Mutating a nanobody against a Microbacterium sigma factor

The target was a sigma factor from Microbacterium, or possibly one domain of it: MTTLAPSPRTGEDDPWAGASALLPRVARGDQLAFAELYDLTAGGMFGLLRGMVDDPLRAEKLLEDVFLDVWTRAASFPGRHGSVASWLYGIARRAAARVEPTGSLEDGSAVA

The starting binder was a nanobody (VHH) of 125 residues: QVQLVESGGGSVQAGGSLRLSCAASGYTFSNKTMGWFRQAPGKEREGVAALIRFLGWTYYADSVKGRFTVSLDNAKNTVYLQMNSLKPEDTALYYCAAAPGLLGSVFNPGKYNYWGQGTQVTVSA

A model of the two together, with the target as the first chain:
């Protein structure tokens, strides 16, 4: 095997399968790897966040929080035992859960 | 929609300093990356400096490292380019540009979606 990147299990079904090799580089502080990861995934992640919260300004802030978490937590990516999409989705769901409305009228009303 | 307005250009003697400003308005998702470009007469537009807003990461062309500094005032949504130790070779029309993501291509002008009209910098010997 001459490649260091993990092979996709079902061919090219994971839209971010090519990004998994970037995460060890991100964990080592490689800013270019982080930039590539952002460029590959941020549009899709924003779409997911817009589905979790109605306010586009909240979704934008959440996107920034997600990628700050990615930068700090890249070493915890499970590697070939997990998918980049599943890992990023977990970060996104945790970030969305932290953005609760401060009003007392509807606990968790716009946020899952 | 991002609208960019540059200011701060002018004429200065070699060795002098200028500070360019780029006031941005609009949705912040659209301007995650801010870049400064310049174009001298008869030359192609070239990247000078760039900033990734939410990370505070900065990038510089080799020709300006140590002399130019890009910075951000989030409260004013304004990016600055501090230009010190100016040389006649820095004479150009300077543009501010913005993009929603371009972390890996910060000096490729084709990757930027929004552009200001430019501000002239002239450095005399």

Residues are numbered sequentially along each chain, not by an antibody numbering scheme. All structures and all effects on binding described here were computed, and none was measured.

The site lay on the target's helices and combined hydrophobic side chains with acidic ones. In the binder's CDR1, Tyr27 rested against target Leu57, Phe29 lay against Glu60, and Lys32 formed salt bridges with Glu60 and Glu64. In CDR2, Phe54 met target Tyr38, Glu64, Phe67 and Leu68, Leu55 touched Phe34, and Trp57 lay against Gln31, Phe34 and Trp71. In CDR3, Leu102 made a backbone hydrogen bond with target Asp39. Each variant was made from the best design then available, called the template, and compared with it.

1. The predicted outcome of Trp57→Phe, Leu103→Val and Gly104→Thr together was a loss of binding. In the template, CDR2 residue Trp57 covered target Gln31, Phe34 and Trp71, while Leu103 and Gly104 in CDR3 only grazed Ala35 and Asp39. The variant could not be placed reliably on the target. Phenylalanine offers less surface than tryptophan, and the β-branched valine and threonine restrict a loop's backbone, so either region could have been responsible. The template was retained.

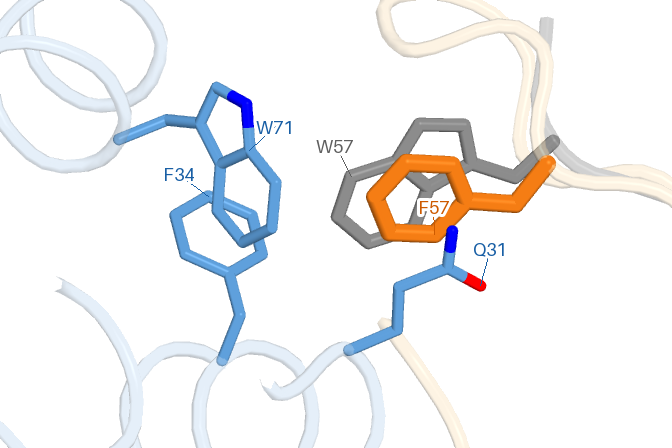
Trp57→Phe beside target Gln31, Phe34 and Trp71, with the old side chain gray, the new one orange and target residues blue, as in all the close-ups. Throughout, dashed lines are the polar contacts of just the one model drawn; the description keeps to bonds found in a majority of the models.

2. With Val106→Ala, the complex was predicted to form more readily. Neither valine nor alanine at this CDR3 position made steady contact with the target, so the contacts do not explain the gain. A smaller, unbranched side chain may have let the loop settle more easily. This variant became the template.

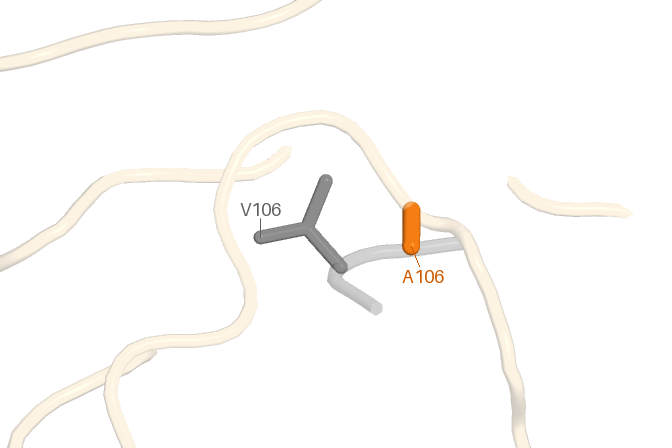
Val106→Ala, with the old binder laid onto the new pose and no target residue near enough to be drawn.

3. Next to the template, the variant carrying Leu55→Gln, Trp57→Ser and Pro100→Tyr was predicted to bind far worse. Binder Leu55 and Trp57 had both leaned on target Phe34, with Trp57 also reaching Gln31 and Trp71, whereas Pro100 in CDR3 had only brushed Tyr38. No dependable arrangement of the complex emerged. Polar glutamine and serine would be poor partners for this aromatic surface, although the loss of the proline may also have contributed. The variant was discarded.

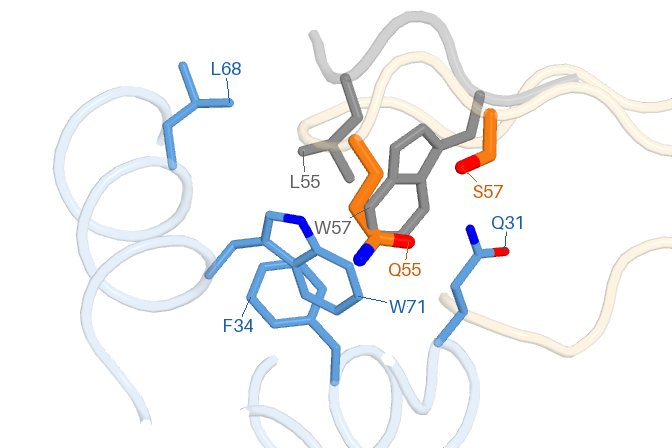
Leu55→Gln and Trp57→Ser, laid onto the template's pose near target Gln31, Phe34, Leu68 and Trp71.

4. Against the target, the Pro100→Arg form was predicted to perform far worse than the template. The proline's only contact had been a light one with target Tyr38, yet its replacement left the binding geometry unresolved. Proline limits backbone rotation, so it may have served to hold CDR3 in shape, which neither arginine here nor tyrosine in variant 3 could do in the same way. Pro100 was kept.

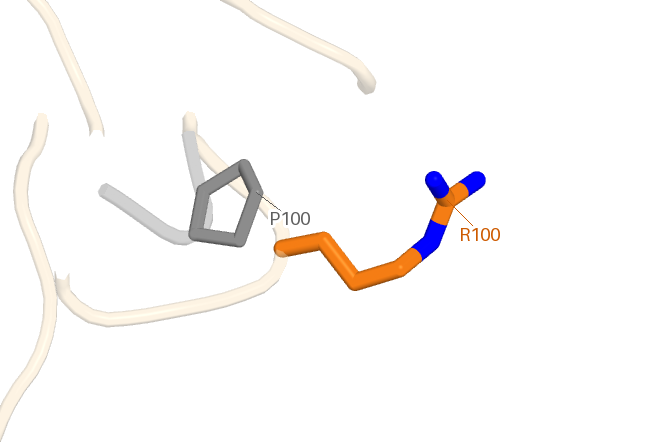
Pro100→Arg, laid onto the template's pose, with no target residue within drawing range.

5. Lys111→Arg resulted in a large predicted loss of binding. This CDR3 lysine had no persistent contact with the target, and the arginine variant could not be positioned with confidence. The mutation preserved the positive charge while exchanging an amino group for a broader guanidinium group. The contacts give no reason for so large an effect, and the template was unchanged.

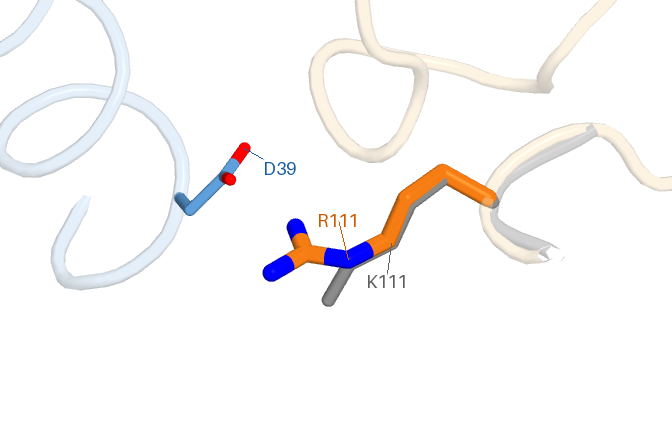
Lys111→Arg, laid onto the template's pose, with target Asp39.

6. When the binder underwent Leu55→Val, Tyr59→Leu and Gly104→Val, the complex was expected to form far less readily. In the template, Leu55 touched target Phe34, the CDR2 residue Tyr59 lay against Gln31 and hydrogen-bonded to it, and Gly104 skimmed Leu32. The variant had no well-defined position on the target. Valine shortened the reach of position 55, leucine could not supply the hydrogen bond, and valine at 104 took away glycine's flexibility. These effects could not be separated here, and none of the mutations was kept.

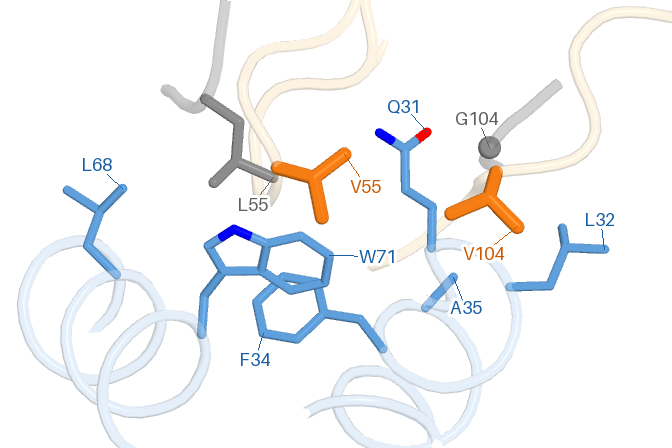
Gly104→Val and Leu55→Val, laid onto the template's pose near target Gln31, Leu32, Phe34, Ala35, Leu68 and Trp71.

7. Compared with the template, the Ser30→Gly, Phe54→Ser, Ser105→Tyr variant was predicted to bind far worse. Ser30 in CDR1 had made no steady contact, and Ser105 in CDR3 had been at the fringe of target Leu32. Phe54, by contrast, had nestled among target Tyr38, Glu64, Phe67 and Leu68. No trustworthy model of the complex was obtained. Putting a small hydroxyl side chain in place of that ring would leave a largely hydrophobic pocket unfilled, a plausible cause, although it was never tested alone. The template stood.

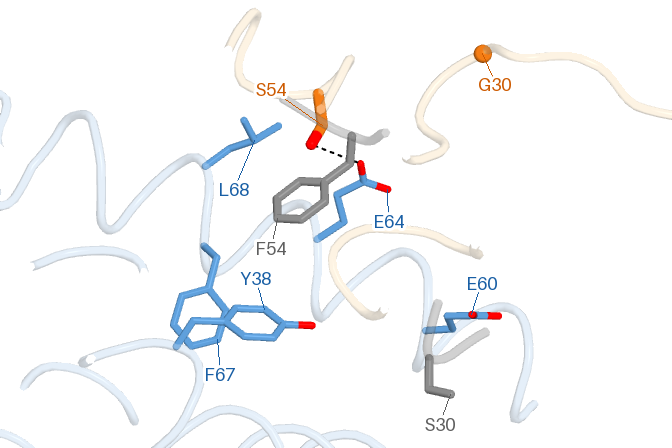
Phe54→Ser and Ser30→Gly with target Tyr38, Glu60, Glu64, Phe67 and Leu68.

8. The form combining Leu55→Ile, Leu103→Ala and Lys111→Arg performed better than the template in the prediction. Where Leu55 had met target Phe34, Ile55 met Leu68, a different hydrophobic partner. Leu103 and Lys111 had lacked steady contacts in the template, but Ala103 made a backbone hydrogen bond with target Asp39, and Arg111 formed a salt bridge with the same residue. Binder Lys32 also came to rest against target Glu60. Arginine at 111 had been strongly unfavorable alone in variant 5, so its effect evidently depended on the accompanying mutations. The smaller residue at 103 may have let CDR3 approach Asp39 differently, but no single mutation can be given the credit. All three were carried into the new template.

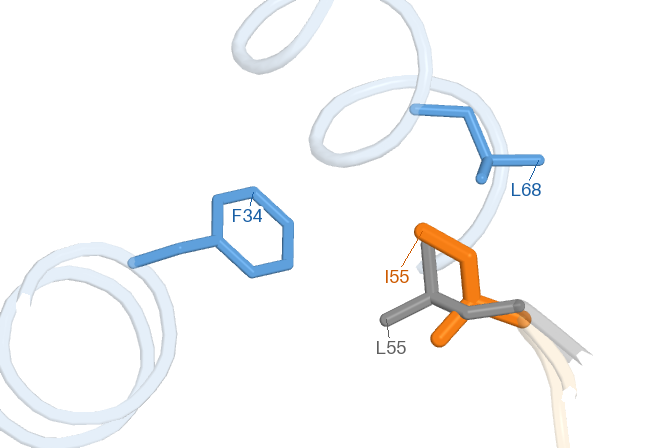
Leu55→Ile with target Phe34 and Leu68.

9. The computed outcome of Leu102→Phe was a large loss of binding. In the template, this CDR3 leucine fitted against target Phe34, Ala35 and Tyr38 while its backbone hydrogen-bonded to Asp39. With phenylalanine, the binder found no convincing placement. The side chain remained hydrophobic, which suggests that the difficulty was one of shape: a rigid ring may not fit the space that leucine occupied. Leu102 was retained.

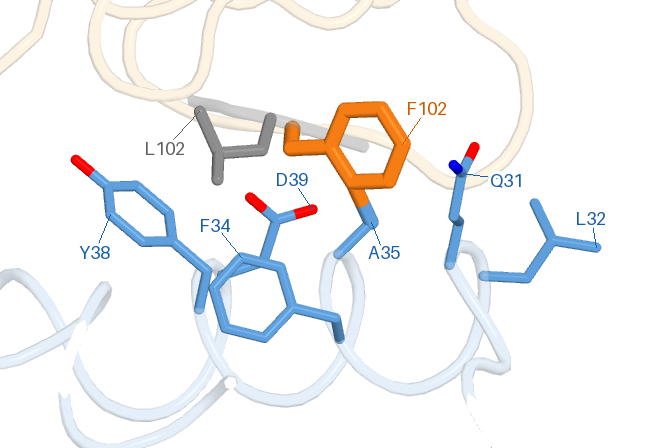
Leu102→Phe among target Gln31, Leu32, Phe34, Ala35, Tyr38 and Asp39.

10. With Ile55→Ser, the complex was predicted to form far less readily. Binder Ile55 had made a nonpolar contact with target Leu68, and the serine variant yielded no reliable complex. Serine is both shorter and more polar, and it probably left this hydrophobic surface poorly covered. That reading agreed with variants 3 and 6, which carried polar glutamine and short valine here, although alongside other mutations. Ile55 stayed in the template.

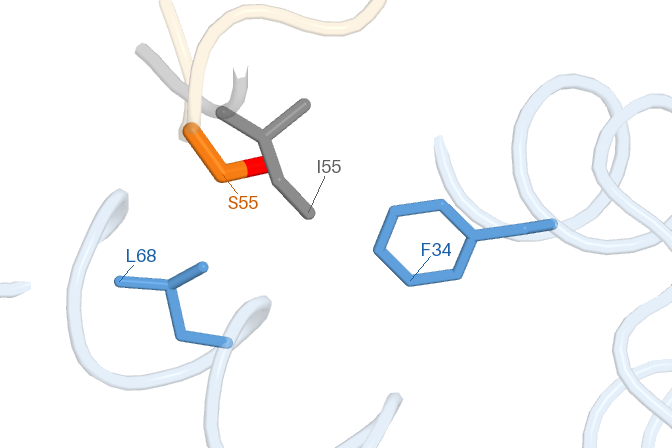
Ile55→Ser with target Phe34 and Leu68.

11. Next to the template, the Ile55→Ser, Trp57→His, Tyr59→Thr variant was expected to bind far worse. These CDR2 residues had formed a strip, with Ile55 against target Leu68, Trp57 against Gln31, Phe34 and Trp71, and Tyr59 against Gln31, to which it also hydrogen-bonded. Once all were made smaller, the binder's position became uncertain. Ile55→Ser had already caused a large predicted loss by itself, so the result said little about histidine or threonine individually. The variant was set aside.

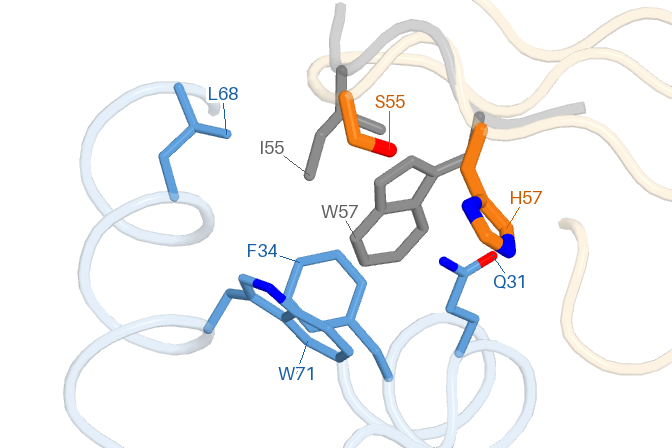
Trp57→His and Ile55→Ser, laid onto the template's pose near target Gln31, Phe34, Leu68 and Trp71.

12. Against the target, the Phe29→Met form was predicted to perform better than the template. In CDR1, Phe29 had lain against target Glu60 and made a backbone hydrogen bond with it. Met29 lacked that bond but kept the contact with Glu60 and also reached Phe46 and Leu63. Its flexible, unbranched side chain apparently entered a hydrophobic recess that the ring had not, and the added packing seems to have outweighed the lost bond. This variant became the template.

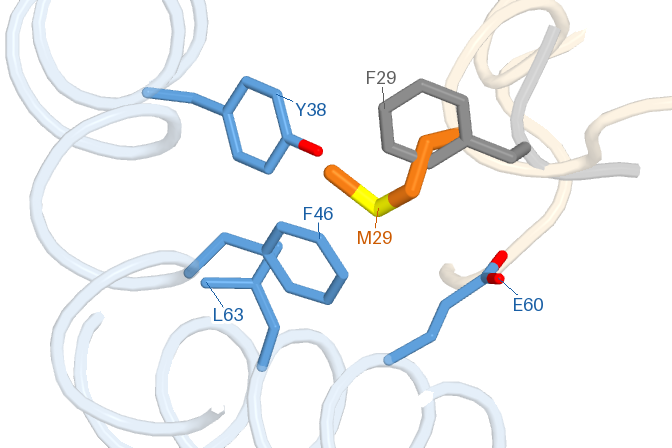
Phe29→Met with target Tyr38, Phe46, Glu60 and Leu63.

13. Met29→Ser, Leu102→Ile and Ala103→Phe together brought a large predicted loss of binding. Ser29 gave up methionine's contacts with target Phe46 and Leu63 and only grazed Glu60. Ile102 still met Phe34, Ala35 and Tyr38 but lacked leucine's backbone hydrogen bond with Asp39. Phe103 likewise lost the bond that alanine had made with Asp39 and merely brushed Ala35. Both CDR1 and CDR3 thus lost interactions, and the share of each mutation could not be assigned. The template was kept.

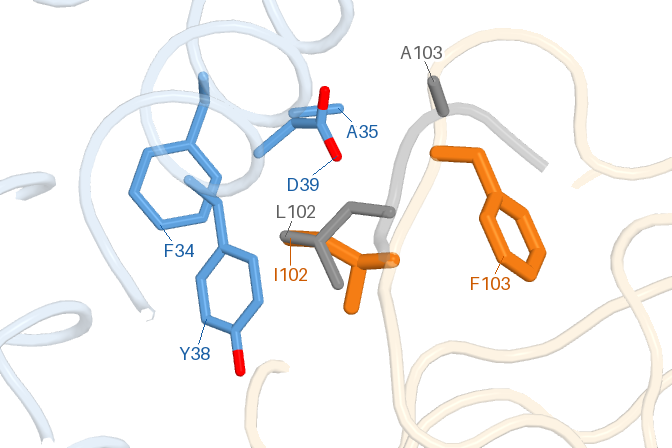
Leu102→Ile and Ala103→Phe with target Phe34, Ala35, Tyr38 and Asp39.

14. When the binder underwent Leu102→Ile alone, the complex was predicted to form far less readily. Isoleucine preserved leucine's contacts with target Phe34, Ala35 and Tyr38, and this time the backbone bond with Asp39 as well. Elsewhere, binder Ala103 gained contact with Ala35 and Asp39, while Tyr59 lost its hydrogen bond with target Gln31. Moving the side-chain branch nearer the backbone may have shifted the binder slightly, though these modest changes only partly explain so large a loss. Together with variant 9, this suggested a need for leucine's particular shape, and Leu102 remained.

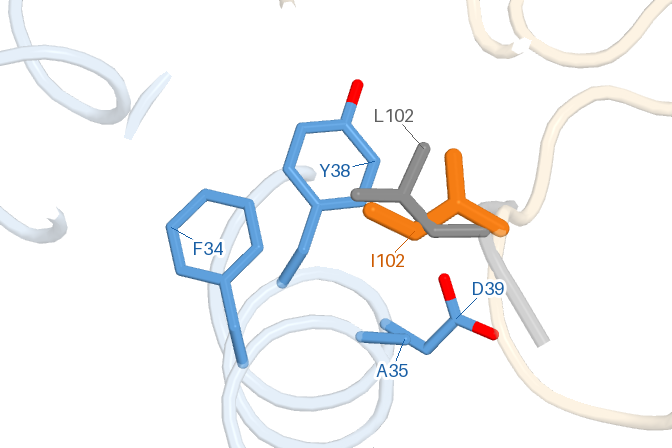
Leu102→Ile with target Phe34, Ala35, Tyr38 and Asp39.

15. Relative to the template, the Tyr59→Leu variant was predicted to bind far worse. The tyrosine had both lain against target Gln31 and hydrogen-bonded to it, and without it no secure placement was found. Leucine has neither a flat ring nor a polar group to offer the glutamine's amide. The result also suggested that this mutation could have sufficed for the loss in variant 6. It was not carried forward.

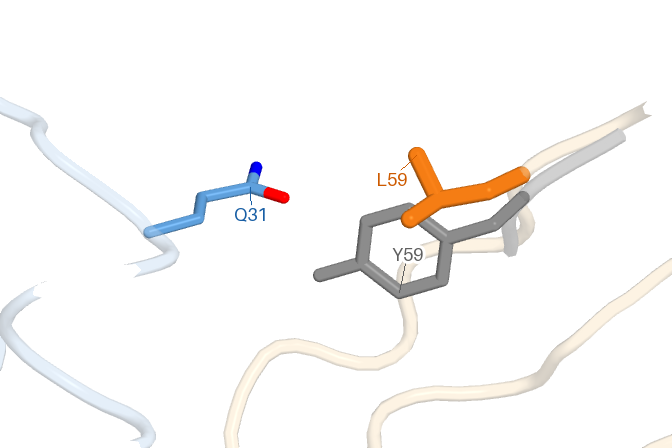
Tyr59→Leu, laid onto the template's pose, with target Gln31.

16. The Tyr59→His form performed far worse than the template in the prediction. Tyrosine's packing and hydrogen bond with target Gln31 again gave way to an ill-defined complex. Histidine is aromatic and can form hydrogen bonds, but it is shorter, so the position probably required tyrosine's reach as well as its polarity. Leucine and threonine, tried earlier, also lack that reach. Tyr59 was kept.

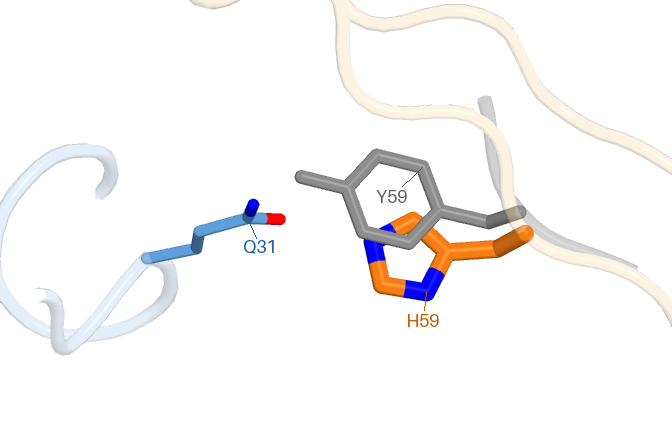
Tyr59→His, laid onto the template's pose, with target Gln31.

The best design overall was variant 12, which carried Phe29→Met, Leu55→Ile, Leu103→Ala, Val106→Ala and Lys111→Arg. It was predicted to bind far better than the starting nanobody, and its interface was modelled with confidence.

Its sequence was: QVQLVESGGGSVQAGGSLRLSCAASGYTMSNKTMGWFRQAPGKEREGVAALIRFIGWTYYADSVKGRFTVSLDNAKNTVYLQMNSLKPEDTALYYCAAAPGLAGSAFNPGRYNYWGQGTQVTVSA

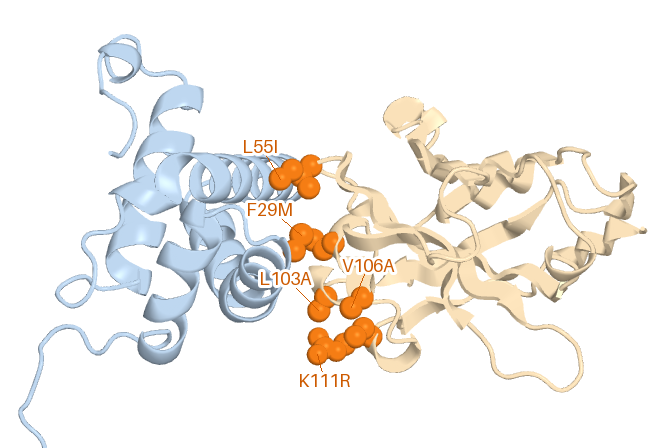
The whole final complex, with the target pale blue, the binder pale orange and the side chains that differ from the start shown as orange spheres.

For this target, the predictions favored a hydrophobic center supplied largely by CDR2. In the final model, binder Phe54 sat among target Phe34, Tyr38, Glu64, Phe67 and Leu68, Ile55 met Phe34, Leu68 and Trp71, and Trp57 covered Gln31, Phe34 and Trp71. Large aromatic residues at 54 and 57 appeared appropriate, although neither was mutated alone. Beside them, the preferred residues were tyrosine at 59 for target Gln31, leucine at 102 against Phe34, Ala35 and Tyr38, and flexible methionine at 29 for Phe46 and Leu63.

The target's acidic residues were matched by hydrogen-bond donors and positive charges. Binder Thr28 bonded with Glu60, and Lys32 paired with Glu60 and Glu64. Asp39 engaged the backbone at 102 and 103 along with Arg111, which was favored only in company with Ile55 and Ala103. Away from the main contacts, CDR3 did best with proline at 100 and alanine at 106. The predictions argued against small or polar replacements in the hydrophobic center, against shortening Tyr59, and against exchanging Leu102 even for another hydrophobic residue such as isoleucine or phenylalanine.